# Tuning a nanobody against a MEKHLA domain-containing protein

The target is a bacterial MEKHLA domain-containing protein: MPPSAPQTTLLARIDDCYRALSGHDLYCPDAIADRYHWLHAQAPYAILAHDASADPVFFYANRCALRCFKYSEDEMLALPSRLSAAPANRAERQRLLDAVAQRGIADGYSGQRVDKQGNRFVIHDGEVWQLGFGSSAGWGQAALFWPSPRHTVVLA

The starting nanobody, numbered sequentially along its chain: EVQLLESGGGLVQPGGSLRLSCAASGRDAGEYTMGWFRQAPGKGREFVATIRGSGGSTYYGDSVKGRFTISRDNSKNTAYLQMNSLRAEDTAVYYCAAGPFKIVNYNNEALYFYWGQGTQVTVSS

The predicted pose of the binder on its target:
């Protein structure tokens, strides 16, 4: 399913924020002609974003994220992000919060999430970054993760 | 890419009514959430109202709830702000805004990526 015009707009801005903080674009093979279609519909890793409110709600999820969490798109885009979390390692959570506060981005995250049925699954090689870092008008936080360790993914 | 053009501003007496229009151009403009913000002299921008692209859900700032109604006509790619029972405090430049978010119940102007130039509304006896 190709992304809608609003979804492409969101991905482009999420990607821009990622590049500004990480120094490189979100992974997409060079041979792919339509970068945002691939990131949305084909990427083997999940991309998510939620708003900056006191109880954040997801406003973007790619197909990989929907498969991992087992929600429809409409369900996911109404979901408070806290409902997708499993109990967190307190020290690792604090490390991520500190890195994001200082640099706007953190990586090397792994942990557990909870799908629609309440089943836990492990995420690998996670990254989180601020949307609008360094601006009083920040608009959310994005994350990516791999449902399998990245080094085990075969890229044909 | 969405471009927005506001119209309908003007001078009105307290208690009066005014309807603002925001014409959107661009492919799939009807899929975008559209909203109104306002800025009074010497103040920051204040959220007024928003309407989703799909489903038509509406949300209002507390200061206008019950008096203002946002609506849209997707056949014309136009959003409307019907302002009733106007007060002096409603005097401001009103900005139309559009954003790519499917579900929006927020007054954060950063969620709106496209902005019009603004239209002046003045409520005065």
């Amino acid at each position: 399913m190709p992304p809608s015009a609003p979804q492409t707009t969101l991905l482009a801005r999420i990607d821009d924020c990622y590049r500004a903080l990480s120094g490189h674009d979100l992974y997409c093979p060079d041979a792919i002609a339509d970068r945002y279609h691939w990131l949305h519909a084909q990427a083997p890793y999940a991309i998510l974003a939620h708003d900056a409110s006191a109880d954040p709600v997801f406003f973007y999820a790619n197909r990989c994220a929907l498969r991992c969490f087992k929600y429809s798109e409409d369900e996911m885009l109404a979901l408070p992000s806290r409902l997708s979390a499993a109990p967190a390692n307190r020290a690792e959570r604090q490390r991520l919060l500190d890195a994001v506060a200082q640099r706007g981005i953190a990586d090397g995250y792994s942990g557990q999430r909870v799908d629609k049925q309440g089943n836990r699954f492990v995420i690998h090689d996670g990254e989180v970054w601020q949307l609008g870092f360094g601006s009083s008008a920040g608009w959310g936080q994005a994350a990516l993760f791999w449902p399998s360790p990245r080094h085990t993914v075969v890229l044909a | 890419e969405v471009q927005l053009l506001e119209s309908g501003g003007g001078l009105v007496q307290p208690g009066g009514s005014l309807r603002l229009s925001c014409a959107a151009s661009g492919r799939d403009a009807g899929e975008y959430t559209m909203g109104w913000f306002r800025q009074a002299p010497g103040k920051g921008r204040e959220f007024v109202a928003t309407i989703r692209g799909s489903g038509g859900s509406t949300y209002y700032g507390d200061s206008v709830k019950g008096r203002f109604t946002i609506s849209r006509d997707n056949s014309k790619n136009t959003a409307y702000l019907q302002m009733n029972s106007l007060r002096a405090e409603d005097t401001a430049v009103y900005y139309c805004a559009a954003g790519p978010f499917k579900i929006v119940n927020y007054n954060n102007e950063a969620l709106y990526f496209y902005w019009g130039q603004g239209t002046q509304v003045t409520v005065s006896s």

All structures and binding effects described here are predicted by computation rather than measured in a laboratory.

## 1. What does D28V + Y106H do to the starting design?

The calculation disfavors it. The binder's Asp28, in CDR1, rests against target Ala5, while its Tyr106, in CDR3, has no steady partner. Valine removes a charge and histidine offers a smaller, more polar ring, but the variant cannot be placed reliably on the target, so contacts do not explain the loss. The starting design remains the reference, the best design so far, on which the next trial is built.

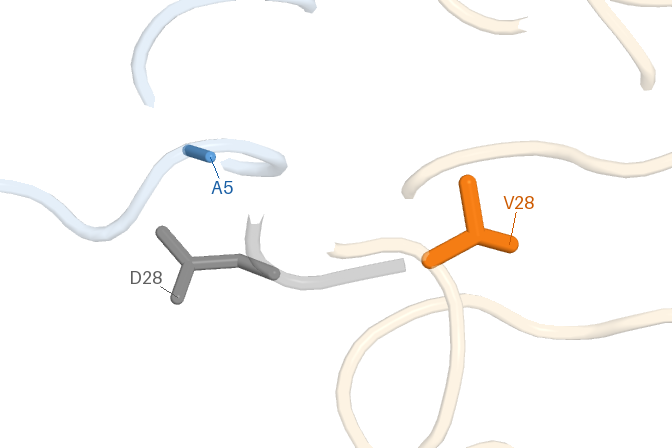
D28V beside target Ala5, with the variant laid onto the earlier pose, the old side chain in gray, the new one in orange and the target in blue. Dashes in these pictures mark polar contacts in a single prediction; the description keeps to bonds found in a majority of the models.

## 2. How does I103D + F113L fare?

It is strongly disfavored, and the reference stays. In CDR3, Ile103 has no steady contact, but Phe113 lies against target Thr9, Leu10 and Arg13, all helical, and Trp139 on a strand. No dependable binding geometry emerges for the variant. Leucine may cover this patch less well than a flat ring, although the new charge at 103 could also contribute.

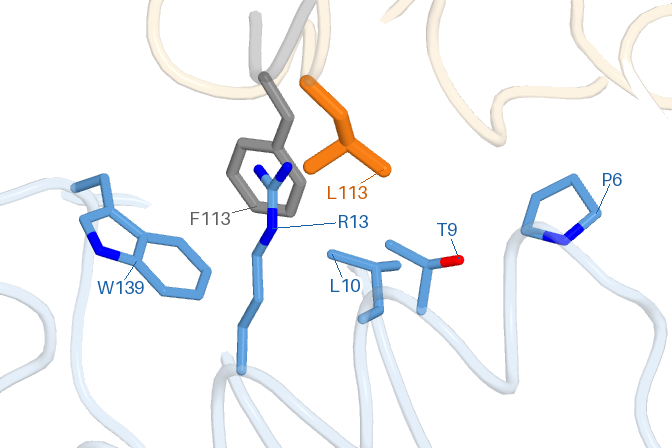
F113L among target Pro6, Thr9, Leu10, Arg13 and Trp139.

## 3. What happens with F101A + L111F?

The calculation disfavors this pair by a wide margin. The binder's Phe101, in CDR3, meets a hydrophobic cluster of target Leu10, Phe59 and Trp139, and its Leu111 just grazes that tryptophan. Alanine removes the ring at 101, while phenylalanine adds bulk at 111. Lost packing or new crowding could be responsible, but the variant's placement is too uncertain to tell, and neither change is kept.

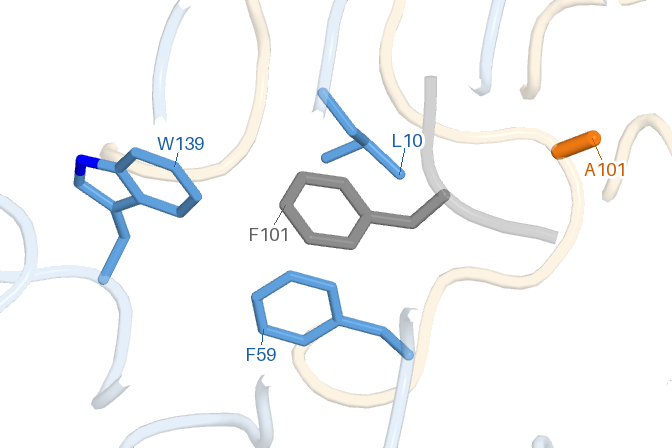
F101A laid onto the earlier pose, with target Leu10, Phe59 and Trp139.

## 4. Where does K102E + I103F stand against the reference?

It is heavily disfavored and set aside. The binder's Lys102, in CDR3, forms salt bridges with target Glu73 and Asp74 and leans on target Leu77. Glutamate would bring a negative charge toward those acids, making repulsion a plausible cause. The variant has no reliable pose, however, and the larger side chain at 103 may share the blame.

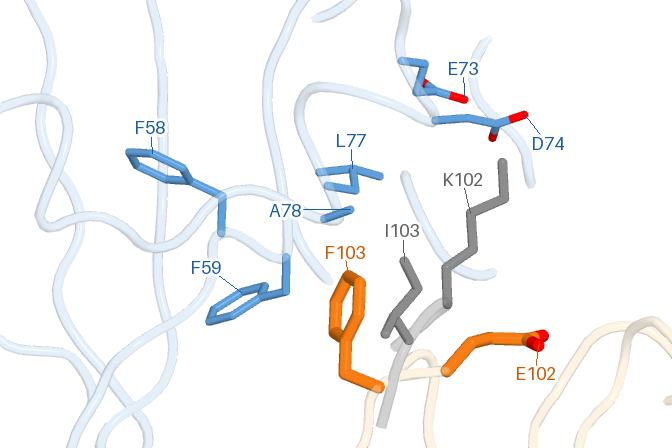
K102E + I103F near target Phe58, Phe59, Glu73, Asp74, Leu77 and Ala78.

## 5. What is the effect of Y32W + P100S?

The calculation strongly disfavors it, so the reference holds. Tyr32 in CDR1 touches target Ala5 and Pro6 and hydrogen-bonds to target Thr9, while Pro100 in CDR3 fits against target Pro6, Thr9 and Leu10. The new contacts cannot be established. Tryptophan lacks the tyrosine hydroxyl and serine lacks proline's rigid ring, so either might spoil the fit to this helix.

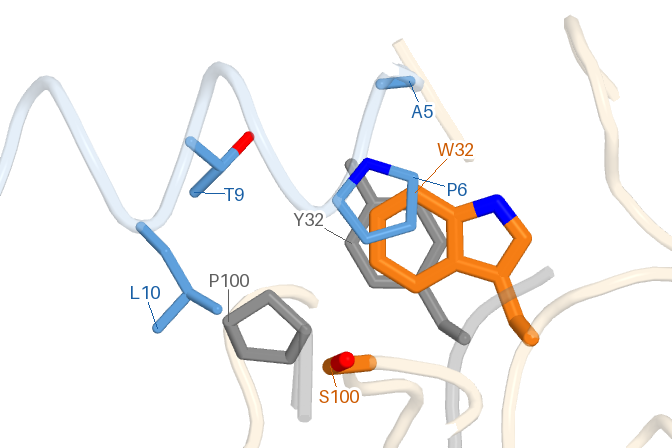
Y32W + P100S beside target Ala5, Pro6, Thr9 and Leu10.

## 6. How does the calculation treat I103R + N108D?

It is neither favored nor disfavored, and is not carried forward. Unlike the isoleucine, binder Arg103 brushes target Leu77 and Ala78, while Asp108, also in CDR3, loses the asparagine's faint touch on target Gly138. Elsewhere, binder Arg27 reaches target Ala5 and binder Tyr114 hydrogen-bonds to target Thr9, but binder Lys102 leaves target Leu77. These gains and losses appear to cancel.

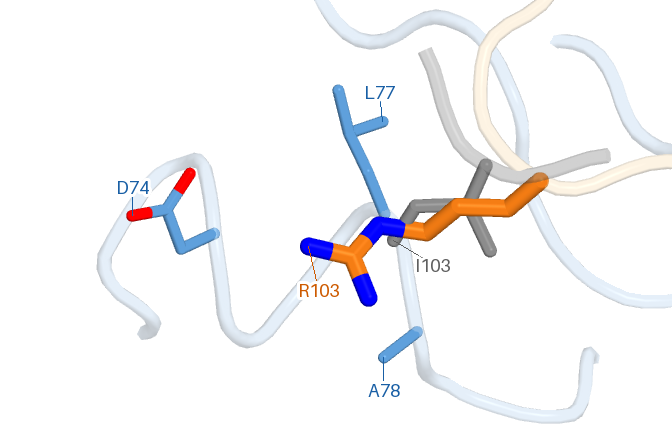
I103R near target Asp74, Leu77 and Ala78.

## 7. What comes of P100E + Y106R?

This pair is strongly disfavored and dropped. Glutamate puts a charge where the binder's proline meets target Pro6, Thr9 and Leu10, and arginine replaces a tyrosine with no steady contact. The variant finds no convincing placement. An acid seems poorly suited to that mostly nonpolar surface, though its effect is not isolated.

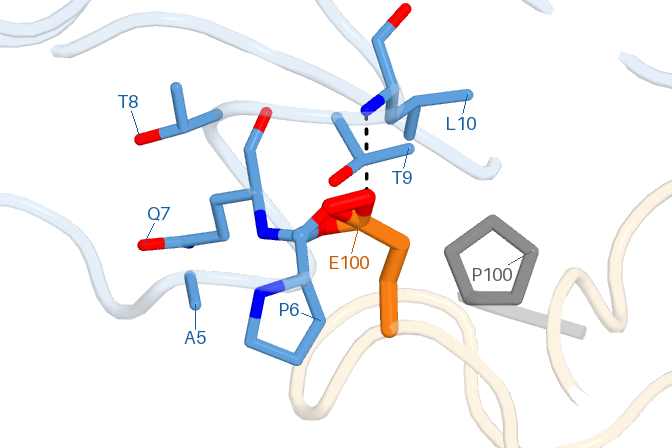
P100E beside the target stretch from Ala5 to Leu10.

## 8. Which way does Y32N + P100Y move the prediction?

The calculation disfavors it sharply, leaving the reference in place. Both binder positions normally touch target Pro6 and Thr9. Asparagine may be too short to reproduce tyrosine's hydrogen bond, and tyrosine may be too large for proline's space. Without a trustworthy pose, both explanations remain inferences.

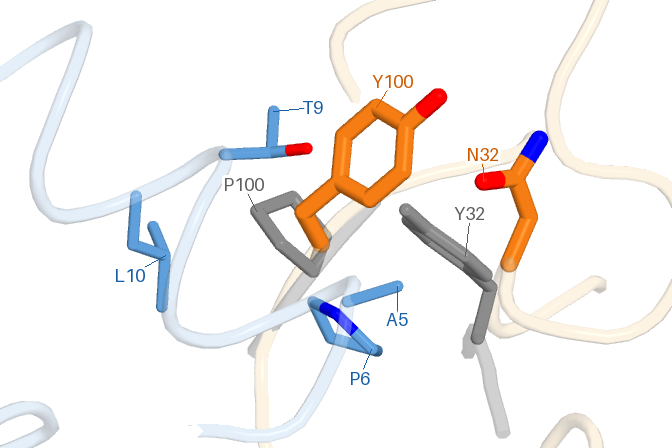
Y32N + P100Y with target Ala5, Pro6, Thr9 and Leu10.

## 9. How does I103V + N108F fare?

It is favored by the calculation and becomes the reference. Binder Val103 lightly touches target Leu77, where isoleucine has no steady contact. Binder Phe108 packs against target Ala52, replacing the asparagine's glancing contact with target Gly138. Added nonpolar contact may explain the gain, though neither change can be credited alone.

The surroundings also rearrange. Binder Phe101 loses its contacts with target Leu10, Phe59 and Trp139, while binder Leu111 now sits against the latter two.

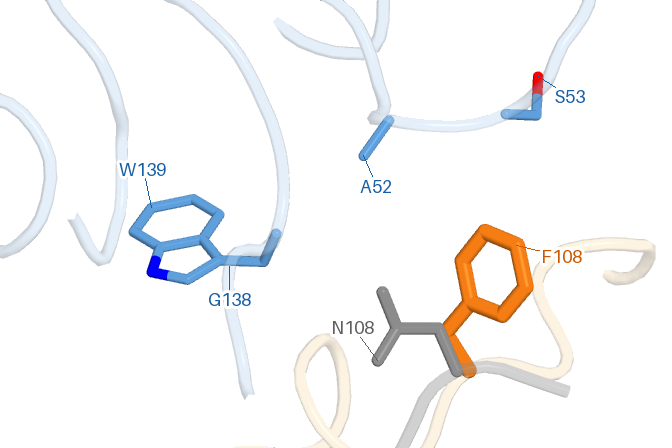
N108F near target Ala52, Ser53, Gly138 and Trp139.

## 10. What does L111H + Y114S do to the new reference?

The calculation strongly disfavors it, and both CDR3 changes are discarded. Binder Leu111 covers target Phe59 and Trp139, while binder Tyr114 only skims target Thr9. The variant's position is unresolved. Polar histidine may suit the aromatic patch less well than leucine, and shrinking the tyrosine could remove support for the loop.

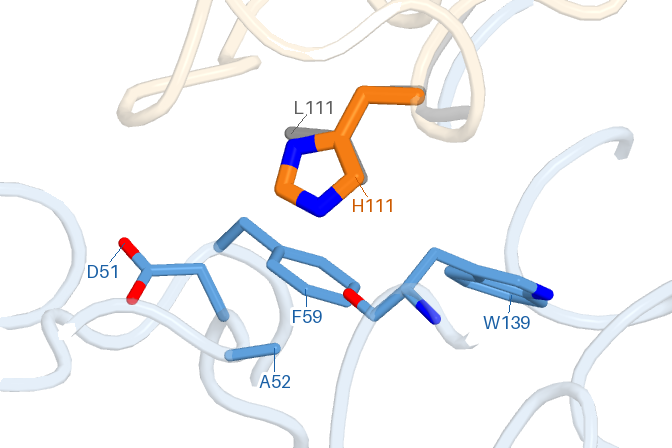
L111H laid onto the earlier pose, with target Asp51, Ala52, Phe59 and Trp139.

## 11. What happens with V103E + Y106T?

It is disfavored by a large margin and not kept. In the reference, binder Val103 grazes target Leu77, and binder Tyr106 now rests against target Asp51. No reliable contacts can be assigned to the replacements. Glutamate may be unwelcome near a helix carrying target Asp74, and threonine may lack the tyrosine's reach.

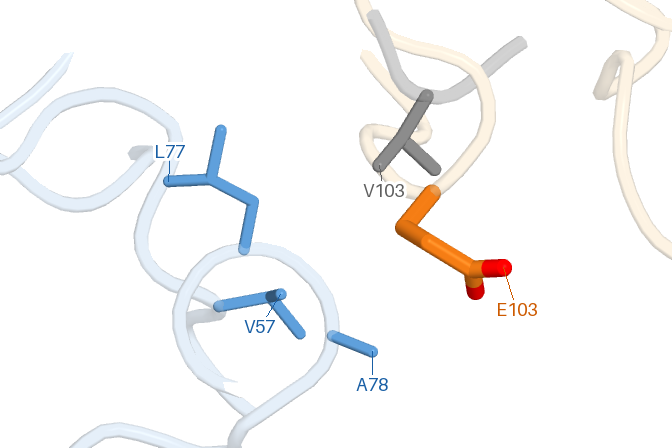
V103E near target Val57, Leu77 and Ala78.

## 12. How does E31I + F113W compare?

The calculation heavily disfavors it, and the reference is unchanged. Glu31 in CDR1 touches target Pro6, and binder Phe113 still spans target Thr9, Leu10, Arg13 and Trp139. The variant settles into no clear pose. Tryptophan is aromatic too but may be too bulky here, and exchanging the acid at 31 for a branched, nonpolar side chain could carry its own cost.

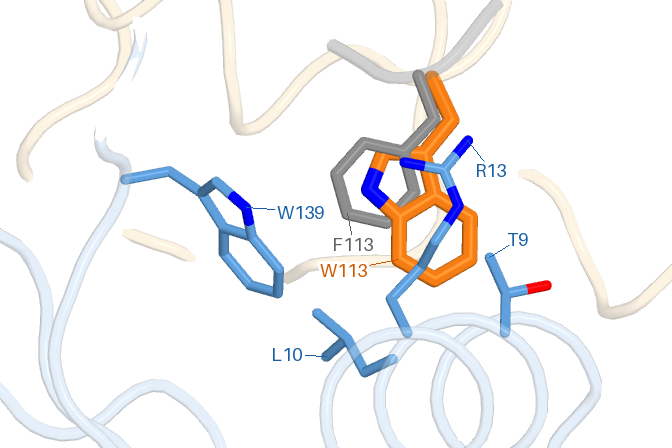
F113W laid onto the earlier pose, with target Thr9, Leu10, Arg13 and Trp139.

## 13. What is the effect of Y32I + V103W?

This pair is strongly disfavored and left behind. Binder Tyr32 contacts target Pro6 and hydrogen-bonds to target Thr9, a bond that isoleucine's side chain cannot make. Tryptophan adds a large ring system where valine only brushes target Leu77. The variant cannot be positioned with confidence, so lost bonding and crowding both remain possible.

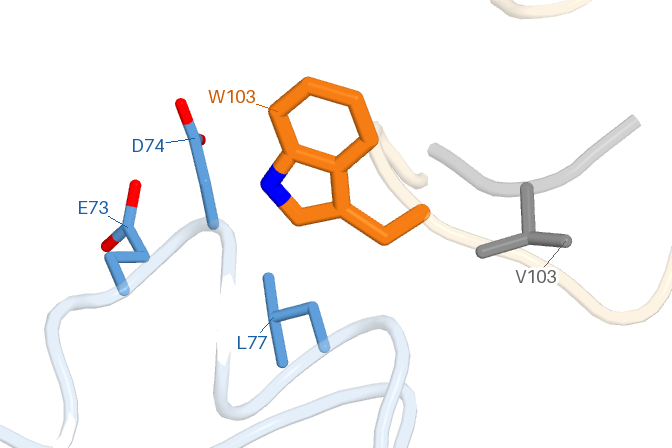
V103W near target Glu73, Asp74 and Leu77.

## 14. Where does L111I + Y114L stand?

The calculation disfavors it steeply, so the reference stays. Isoleucine is hydrophobic like binder Leu111 but branches closer to the backbone, which could disturb the fit against target Phe59 and Trp139. There is no dependable pose to check this against. As in trial 10, binder Tyr114 is also replaced, so it may matter more than its light contact with target Thr9 suggests.

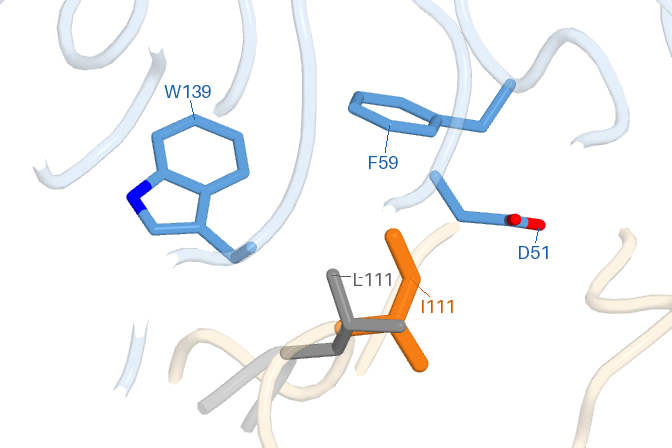
L111I beside target Asp51, Phe59 and Trp139.

## 15. What comes of Y106F + F113I?

It is strongly disfavored, and neither change is retained. The binder loses the hydroxyl from the ring beside target Asp51, and the whole ring that meets target Thr9, Leu10, Arg13 and Trp139. Its new placement is uncertain. Leucine, tryptophan and isoleucine at 113 all accompany large losses, suggesting that phenylalanine's shape matters, although each comes with a second change.

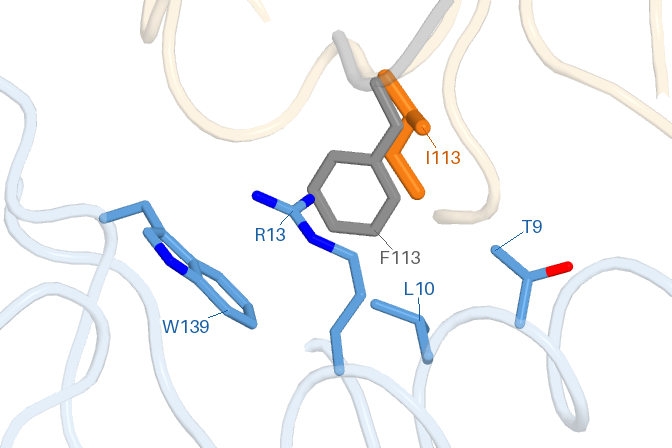
F113I among target Thr9, Leu10, Arg13 and Trp139.

## 16. How does the calculation treat K102Q + Y106K?

It favors the pair, which becomes the reference. Binder Gln102 gives up the lysine's remaining salt bridge, to target Glu73, and just grazes target Pro6. Where tyrosine simply rests on target Asp51, binder Lys106 forms a salt bridge with it. The lysine also hydrogen-bonds to target Ser53 and the backbone of target Asp55, and lies against target Val57. Elsewhere, Arg52 in CDR2 gains a salt bridge with target Asp74, and binder Val103 packs against target Leu77.

A flexible, positively charged side chain seems well matched to this acidic loop, but the two changes are not tested separately.

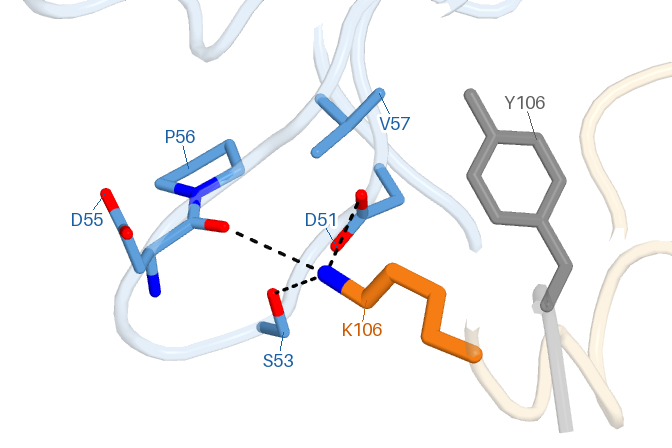
Y106K with the old binder laid onto the new pose, beside target Asp51, Ser53, Asp55, Pro56 and Val57.

## The resulting design

The best design overall carries K102Q + I103V + Y106K + N108F: EVQLLESGGGLVQPGGSLRLSCAASGRDAGEYTMGWFRQAPGKGREFVATIRGSGGSTYYGDSVKGRFTISRDNSKNTAYLQMNSLRAEDTAVYYCAAGPFQVVNKNFEALYFYWGQGTQVTVSS

The calculation strongly favors it over the start, and its interface is predicted with moderate confidence.

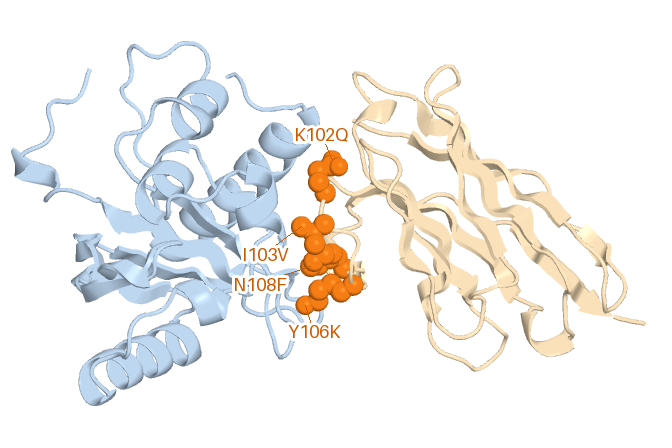
The whole final complex, with the target in pale blue, the binder in pale orange and the side chains that differ from the start as orange spheres.

## What this target wants from a binder

The predictions favor a close fit to the helix around target Pro6, Thr9 and Leu10. The binder supplies a hydrogen-bonding ring at Tyr32, a compact, rigid Pro100 and a flat hydrophobic ring at Phe113, with Asp28 and Glu31 touching the start of the helix. Nonpolar side chains also suit the target's aromatic patch, where binder Leu111 covers target Phe59 and Trp139 and binder Ala110 adds contact with the tryptophan.

At the target's acidic sites, the predictions favor well-placed positive charge: binder Lys106 at target Asp51, and binder Arg52 at target Asp74. Binder Phe108 also ends up against target Asp51, and the small, nonpolar Val103 of the binder meets target Leu77. Charge is no guarantee, since arginine at 106 is strongly disfavored alongside P100E.

The calculation argues against replacing binder Tyr32, Pro100, Phe113 or the Leu111 and Tyr114 pair, and against acids at 102 or 103 and aromatic rings at 103. Because every trial makes two changes, these preferences are inferred from combinations and are less certain for any single position.